# Nanobody edits against a lysozyme inhibitor

An arginine stands on a helix of the inhibitor of vertebrate lysozyme from Methyloceanibacter superfactus, the target here. Nonpolar strand residues and several loops complete the site. All structures and binding effects below come from computation rather than measurement.

Target sequence: MLAGETPPEWVTTFGATLDGPPTPTIPVPLDGETYTLGFTCKANDCEANQLYVLFAPQARDAWGMLASPEGISWLGRPNKRIQDAITDALRK

Starting nanobody: EVKLVESGGGLVQPGGSLRLSCAASGSISSLTLMGWYRQTPGKQRDLVADILIAGNTSYGDSVKGRFTISRDNTKNTVYLQMNSLKPEDTAVYYCYGKNFLREPYWGQGTQVTVSS

This is the structural model for those sequences.
Amino acid sequence: MLAGETPPEWVTTFGATLDGPPTPTIPVPLDGETYTLGFTCKANDCEANQLYVLFAPQARDAWGMLASPEGISWLGRPNKRIQDAITDALRK
Amino acid sequence: EVKLVESGGGLVQPGGSLRLSCAASGSISSLTLMGWYRQTPGKQRDLVADILIAGNTSYGDSVKGRFTISRDNTKNTVYLQMNSLKPEDTAVYYCYGKNFLREPYWGQGTQVTVSS
């Protein structure tokens, strides 16, 4: 799912615990369906390390946008439409 | 808490250039959206340009091709390069910034005057 980029360790650790406490989420309408955007960040360095994850319905797919000191990385190889859905939702 | 501090405004002749800067201080998190609005007396604030943390930009129609927005996430700072300035660009320019799902912050505004 997160192929195409080498994620930092805190991202892979977060992925292993995605069933943990709820993070802020919002609905994202896309193609007549309701996707879900979630947000998390690196403990003790949230300012520089932020992760936004878009989930397809029933969690059948997921894509990420990682904002880190090295810049922006796309996780899960989202196409442009998915990338735009993530970024447009950040206007909220 | 978070304060947006604008700089770079002033008086310039038509055809000239200015560069605005806006630094967010007092925040430990990067703002997901930063940008600029402008206002002339008696009118509502209009979007000039904004830029998301990922670098995606948006511009008002009247400034496309003449203005360029950029940001430095390590300094929590947004910049507006204004080229080919016209008298119609005369306004108070307000820095704007927000985090995801939070209310926006506004700067105090900086006057830009384009006059011969």

Numbering is sequential along each chain, not by an antibody scheme. Edits are always to the binder, and each design is compared with the parent sequence, the best so far.

## The binding loops and the target helix

Problem: Does L52→R sacrifice predicted binding strength?

Solution: Yes, strength is sacrificed. In CDR2, L52 rests against target T87, L90 and R91, while the variant has no reliable pose. A positive charge probably suits neither this packing nor the neighboring arginine.

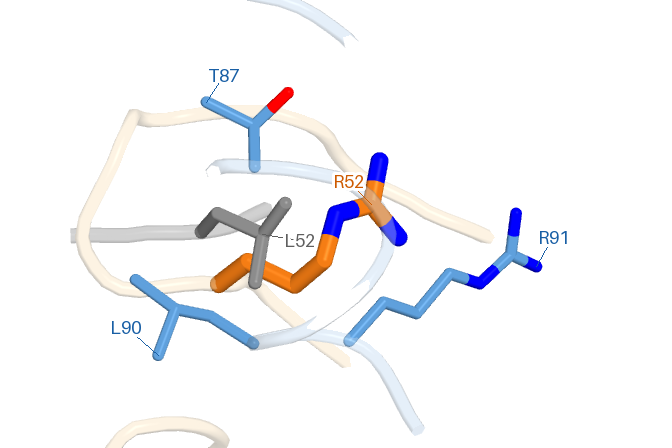
L52→R beside target T87, L90 and R91, with the old side chain gray, the new one orange and target residues blue. In every panel, a dashed line is a polar contact in that particular model; the text counts only contacts that most of the models share.

Problem: Does the S30→A, L33→Y, D50→S variant show enhanced predicted affinity?

Solution: No, it is diminished. The edits remove the S30 hydroxyl that bonds to the target E47 backbone, enlarge a residue grazing target R91, and erase the charge that pairs D50 with that arginine. The pose is uncertain, and no single edit can be blamed.

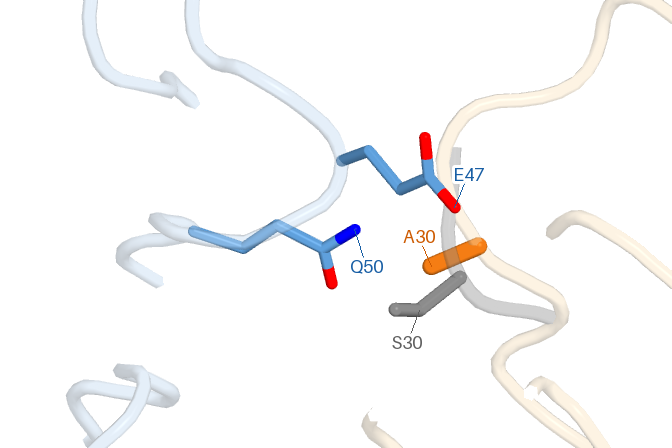
S30→A near target E47 and Q50, overlaid on the parent pose.

Problem: Can L33→T, D50→F and K98→P together be regarded as beneficial?

Solution: No, they are predicted to be highly detrimental, leaving no dependable pose. Besides shortening L33, they remove the groups forming the D50 salt bridge and the hydrogen bond from K98, in CDR3, to the target K92 backbone. Either loss could matter.

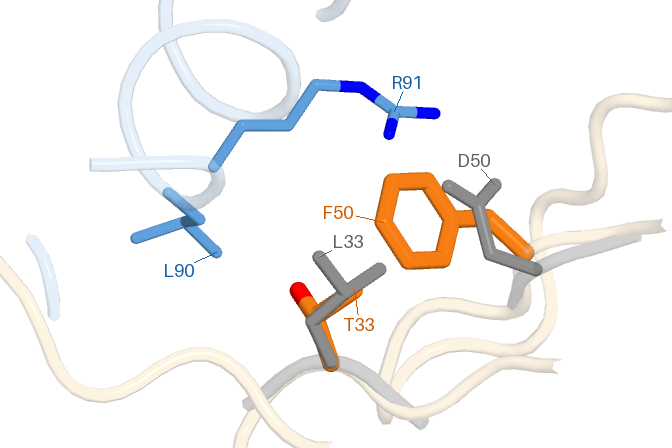
D50→F and L33→T near target L90 and R91, overlaid on the parent pose.

Problem: Does I53→S make the modelled association less stable?

Solution: Yes, it becomes less stable, and the pose is unresolved. I53 only brushes target Q50, M65, A67, I72 and L90, but these mostly nonpolar surroundings probably favor isoleucine over a small hydroxyl.

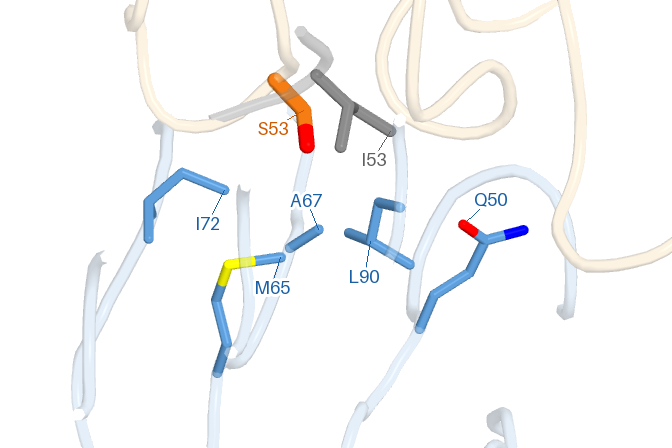
I53→S among target Q50, M65, A67, I72 and L90.

Problem: Is D50→V expected to enhance or reduce affinity?

Solution: It is expected to reduce it sharply, with no trustworthy pose. Valine cannot form the salt bridge to target R91. This lone edit suggests that the charge pair helps anchor the binder.

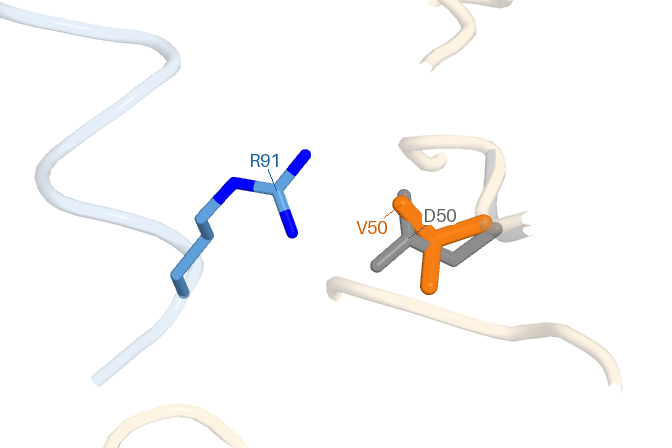
D50→V beside target R91, overlaid on the parent pose.

Problem: Does L52→K sacrifice predicted binding strength?

Solution: Yes, a great deal, and the binder cannot be placed reliably. Like arginine, lysine puts positive charge where leucine meets target T87, L90 and R91, strengthening the case for a nonpolar residue.

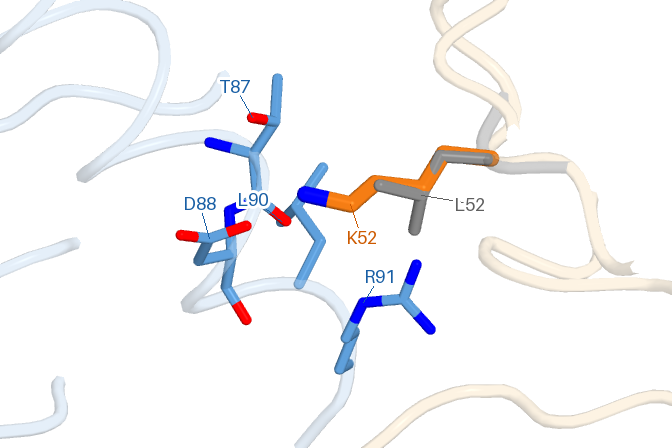
L52→K near target T87, D88, L90 and R91, overlaid on the parent pose.

Problem: Does the N56→L, N99→I variant show enhanced predicted affinity?

Solution: No, it is diminished. N56 lies against target T87, and N99 skims target K92. Both amides become hydrocarbons, perhaps a poor match for these polar neighbors, but the uncertain pose leaves the cause open.

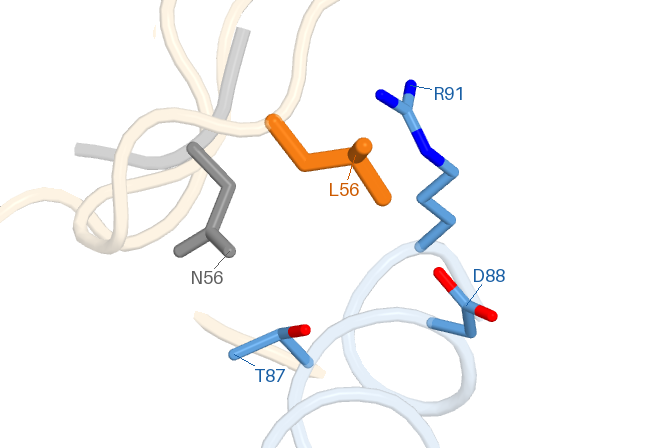
N56→L near target T87, D88 and R91.

## CDR3 and the edges of the site

Problem: Can I28→N with L101→F be regarded as beneficial?

Solution: Yes, the pair is predicted to be beneficial and joins the parent sequence. Position 28 loses its backbone hydrogen bond with target E47. Position 101 trades contacts with target I26 and K92 for packing on P24, whose ring suits an aromatic partner. Binder T32 gains target Y52 and L90, and I53 gains A67, although F100 leaves K92. Better nonpolar packing may explain the gain, but neither edit is isolated.

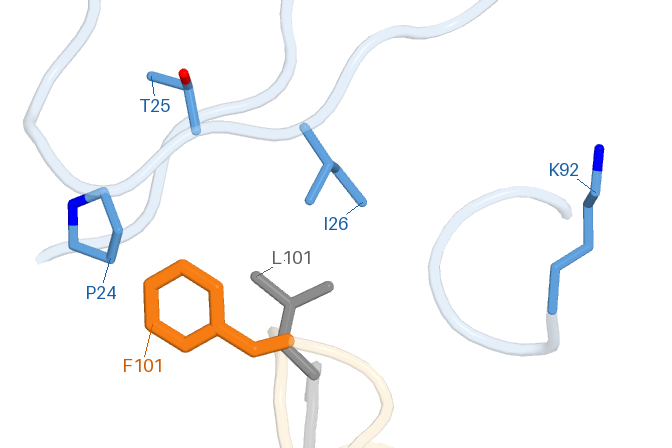
L101→F near target P24, T25, I26 and K92.

Problem: Do L52→R, N56→S and R102→W make the modelled association less stable?

Solution: Yes, much less stable, with no credible pose. In the parent, the N56 backbone bonds to target R91, while R102 bonds to the target A89 backbone and leans on K92. L52→R is unfavorable alone in the starting design, so it probably contributes here.

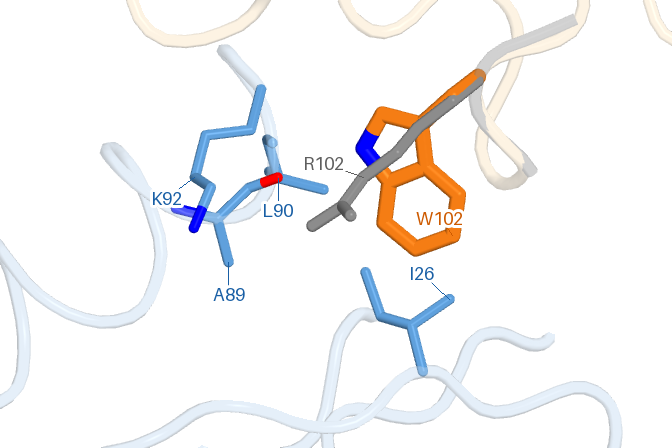
R102→W near target I26, A89, L90 and K92, overlaid on the parent pose.

Problem: Is S58→W expected to enhance or reduce affinity?

Solution: It is expected to enhance it, and is carried forward. Serine scarcely reaches target R91, whereas tryptophan packs against it, as does L33 now. A broad aromatic ring suits arginine, apparently outweighing the lost N56 backbone bond.

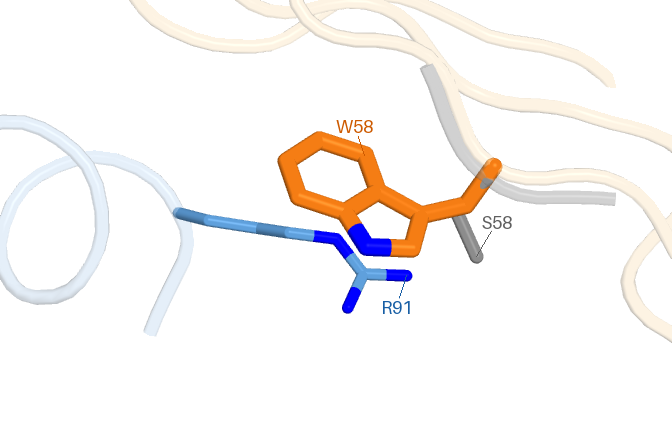
S58→W beside target R91.

## CDR1 and its neighboring loops

Problem: Do S27→R, S30→L and N56→D sacrifice predicted binding strength?

Solution: Yes, severely. L30 reaches target F39 and Q50, and D56 adds a salt bridge and backbone bond to target R91. However, W58 loses R91, I53 loses target A67, and T74 loses target P69. Position 27 makes no lasting contact before or after.

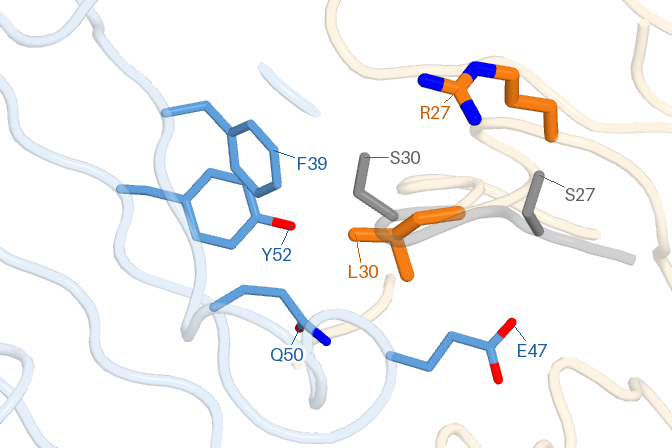
S30→L and S27→R with target F39, E47, Q50 and Y52.

Problem: Does the S29→L variant show enhanced predicted affinity?

Solution: No, it is diminished. Serine grazes target E47, while leucine finds no steady partner. The binder shifts toward target E47 and S68, pulling T32 off target Y52 and L90, and L52 off T87. That lost packing plausibly explains the decline.

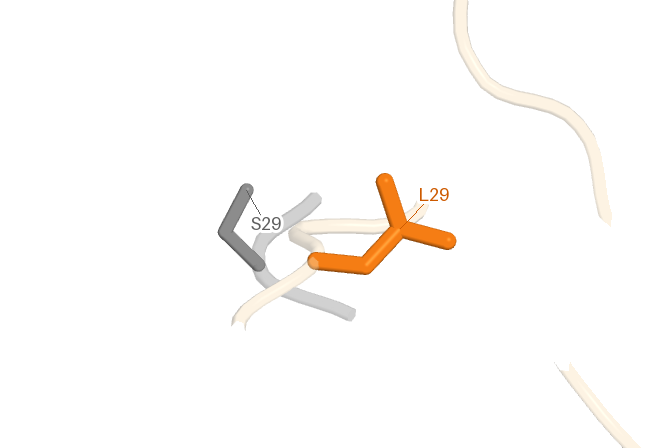
S29→L, with the old binder overlaid on the new pose and no target residue close enough to draw.

Problem: Can R102→E be regarded as beneficial?

Solution: No, it is predicted to be detrimental. Glutamate cannot donate arginine's hydrogen bond to the target A89 backbone, and it hardly meets target K92 despite their opposite charges. The pose shifts, costing the same T32 and L52 contacts, so R102 may help position the binder.

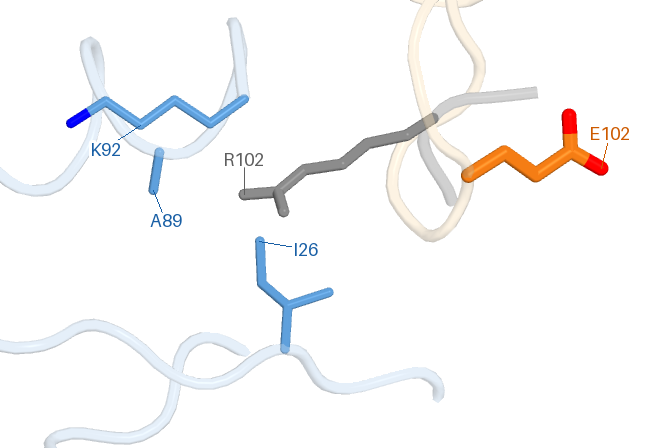
R102→E near target I26, A89 and K92.

Problem: Do G26→R, L33→D and F101→E make the modelled association less stable?

Solution: Yes, far less stable. The three positions keep their respective target neighbors, E47, R91 and P24, but A54 loses target M65 and K98 loses a hydrogen bond to the target R91 backbone. Replacing two nonpolar residues with acids may be costly, though their effects cannot be separated.

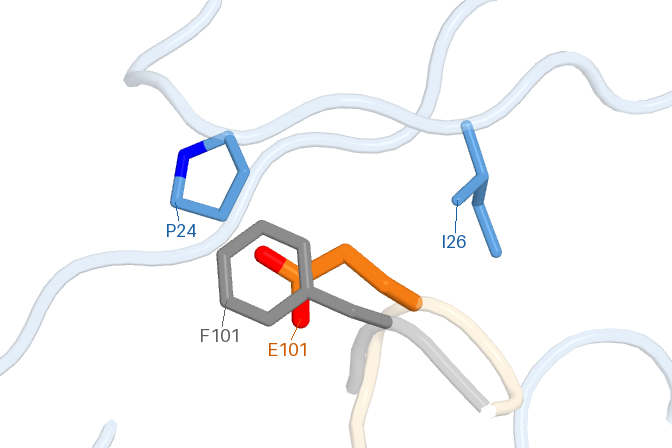
F101→E near target P24 and I26.

Problem: Is S29→L with S30→L expected to enhance or reduce affinity?

Solution: It is expected to reduce it. Replacing lightly touching serines, L29 meets target F39, and L30 meets target E47 and Q50. These added contacts do not explain the decline, although S29→L is also unfavorable alone.

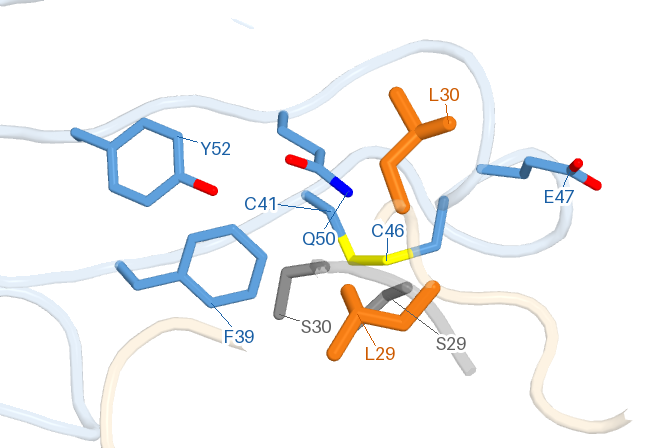
S30→L and S29→L near target F39, C46, E47 and Q50.

Problem: Do S30→L and N56→D sacrifice predicted binding strength?

Solution: Yes, strength is sacrificed. L30 again reaches target F39 and Q50, and D56 pairs with R91, while the W58 and I53 contacts are lost as before. The new salt bridge may displace useful packing. The drop is smaller without S27→R, suggesting that edit carries its own cost.

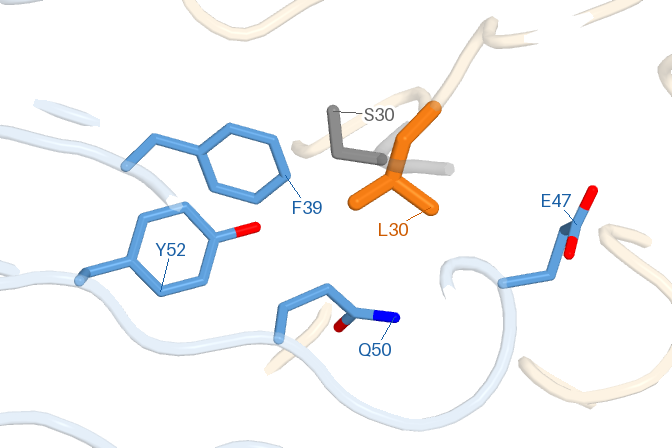
S30→L near target F39, E47, Q50 and Y52.

Problem: Does the S30→L, T32→A, L52→V variant show enhanced predicted affinity?

Solution: Yes, it is enhanced, and this design becomes the parent sequence. L30 contacts target E47 and Q50, bonding to Q50 through its own backbone. A32 still packs against target L90, without threonine's hydrogen bond or contact with target Y52. V52 retains all three helix partners, while D50, N56 and R102 gain packing on target R91, T87 and I26, respectively. Smaller side chains may allow a closer fit, but the credit belongs to the combination.

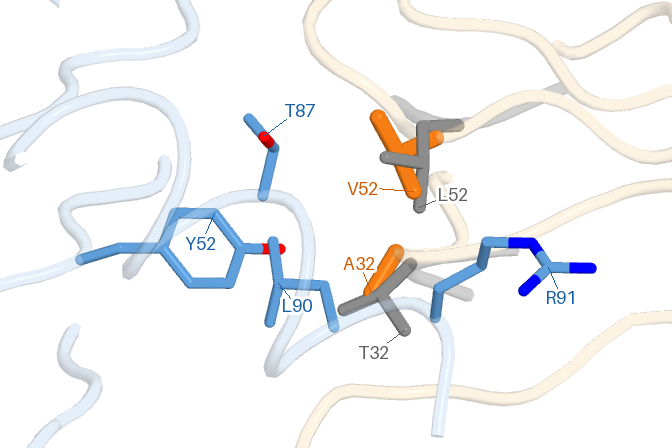
L52→V and T32→A near target Y52, T87, L90 and R91.

Problem: Can S29→L with K98→R be regarded as beneficial?

Solution: No, the pair is predicted to be detrimental. L29 reaches target F39 and C46, and R98 bonds to the backbones of target L90, R91 and K92, where lysine bonds only to K92. Yet L30 loses its hydrogen bond, F100 leaves target T25, and R102 leaves target I26. With S29→L present, K98→R cannot be judged alone.

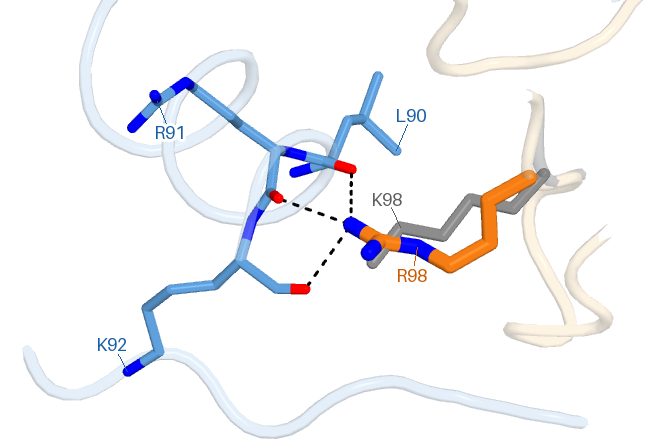
K98→R beside target L90, R91 and K92.

## The whole interface

The best design carries I28→N, S30→L, T32→A, L52→V, S58→W and L101→F. It is predicted to bind far better than the start, with moderate confidence in its interface.

Final sequence: EVKLVESGGGLVQPGGSLRLSCAASGSNSLLALMGWYRQTPGKQRDLVADIVIAGNTWYGDSVKGRFTISRDNTKNTVYLQMNSLKPEDTAVYYCYGKNFFREPYWGQGTQVTVSS

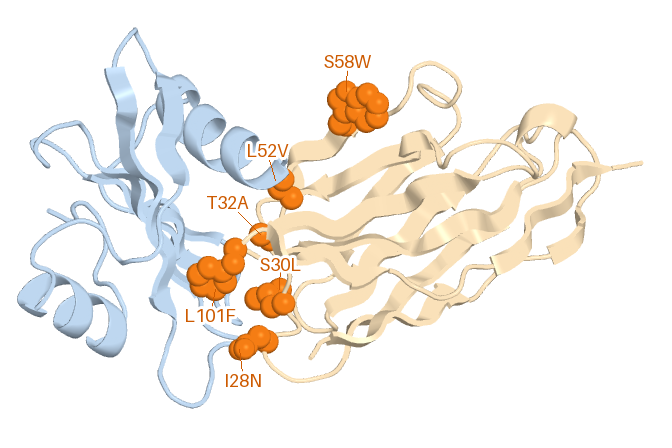
The final complex, with the target pale blue, the binder pale orange and the changed side chains as orange spheres.

The predictions favor surrounding target R91 with an acid at binder position 50, tryptophan at 58, and nonpolar residues at 33 and 52. Isoleucine at 53 suits the target strands. In CDR3, the favored design spreads F100, never edited, across target I26, L37, F39, Y52 and L90, sets F101 against P24, and keeps K98 and R102 near K92. Leucine at 30 and alanine at 32 are supported only together with V52.

The predictions disfavor positive charge at 52, loss of the acid at 50, serine at 53, glutamate at 102 and leucine at 29. They favor preserving the packing around the target helix over adding contacts that disturb it.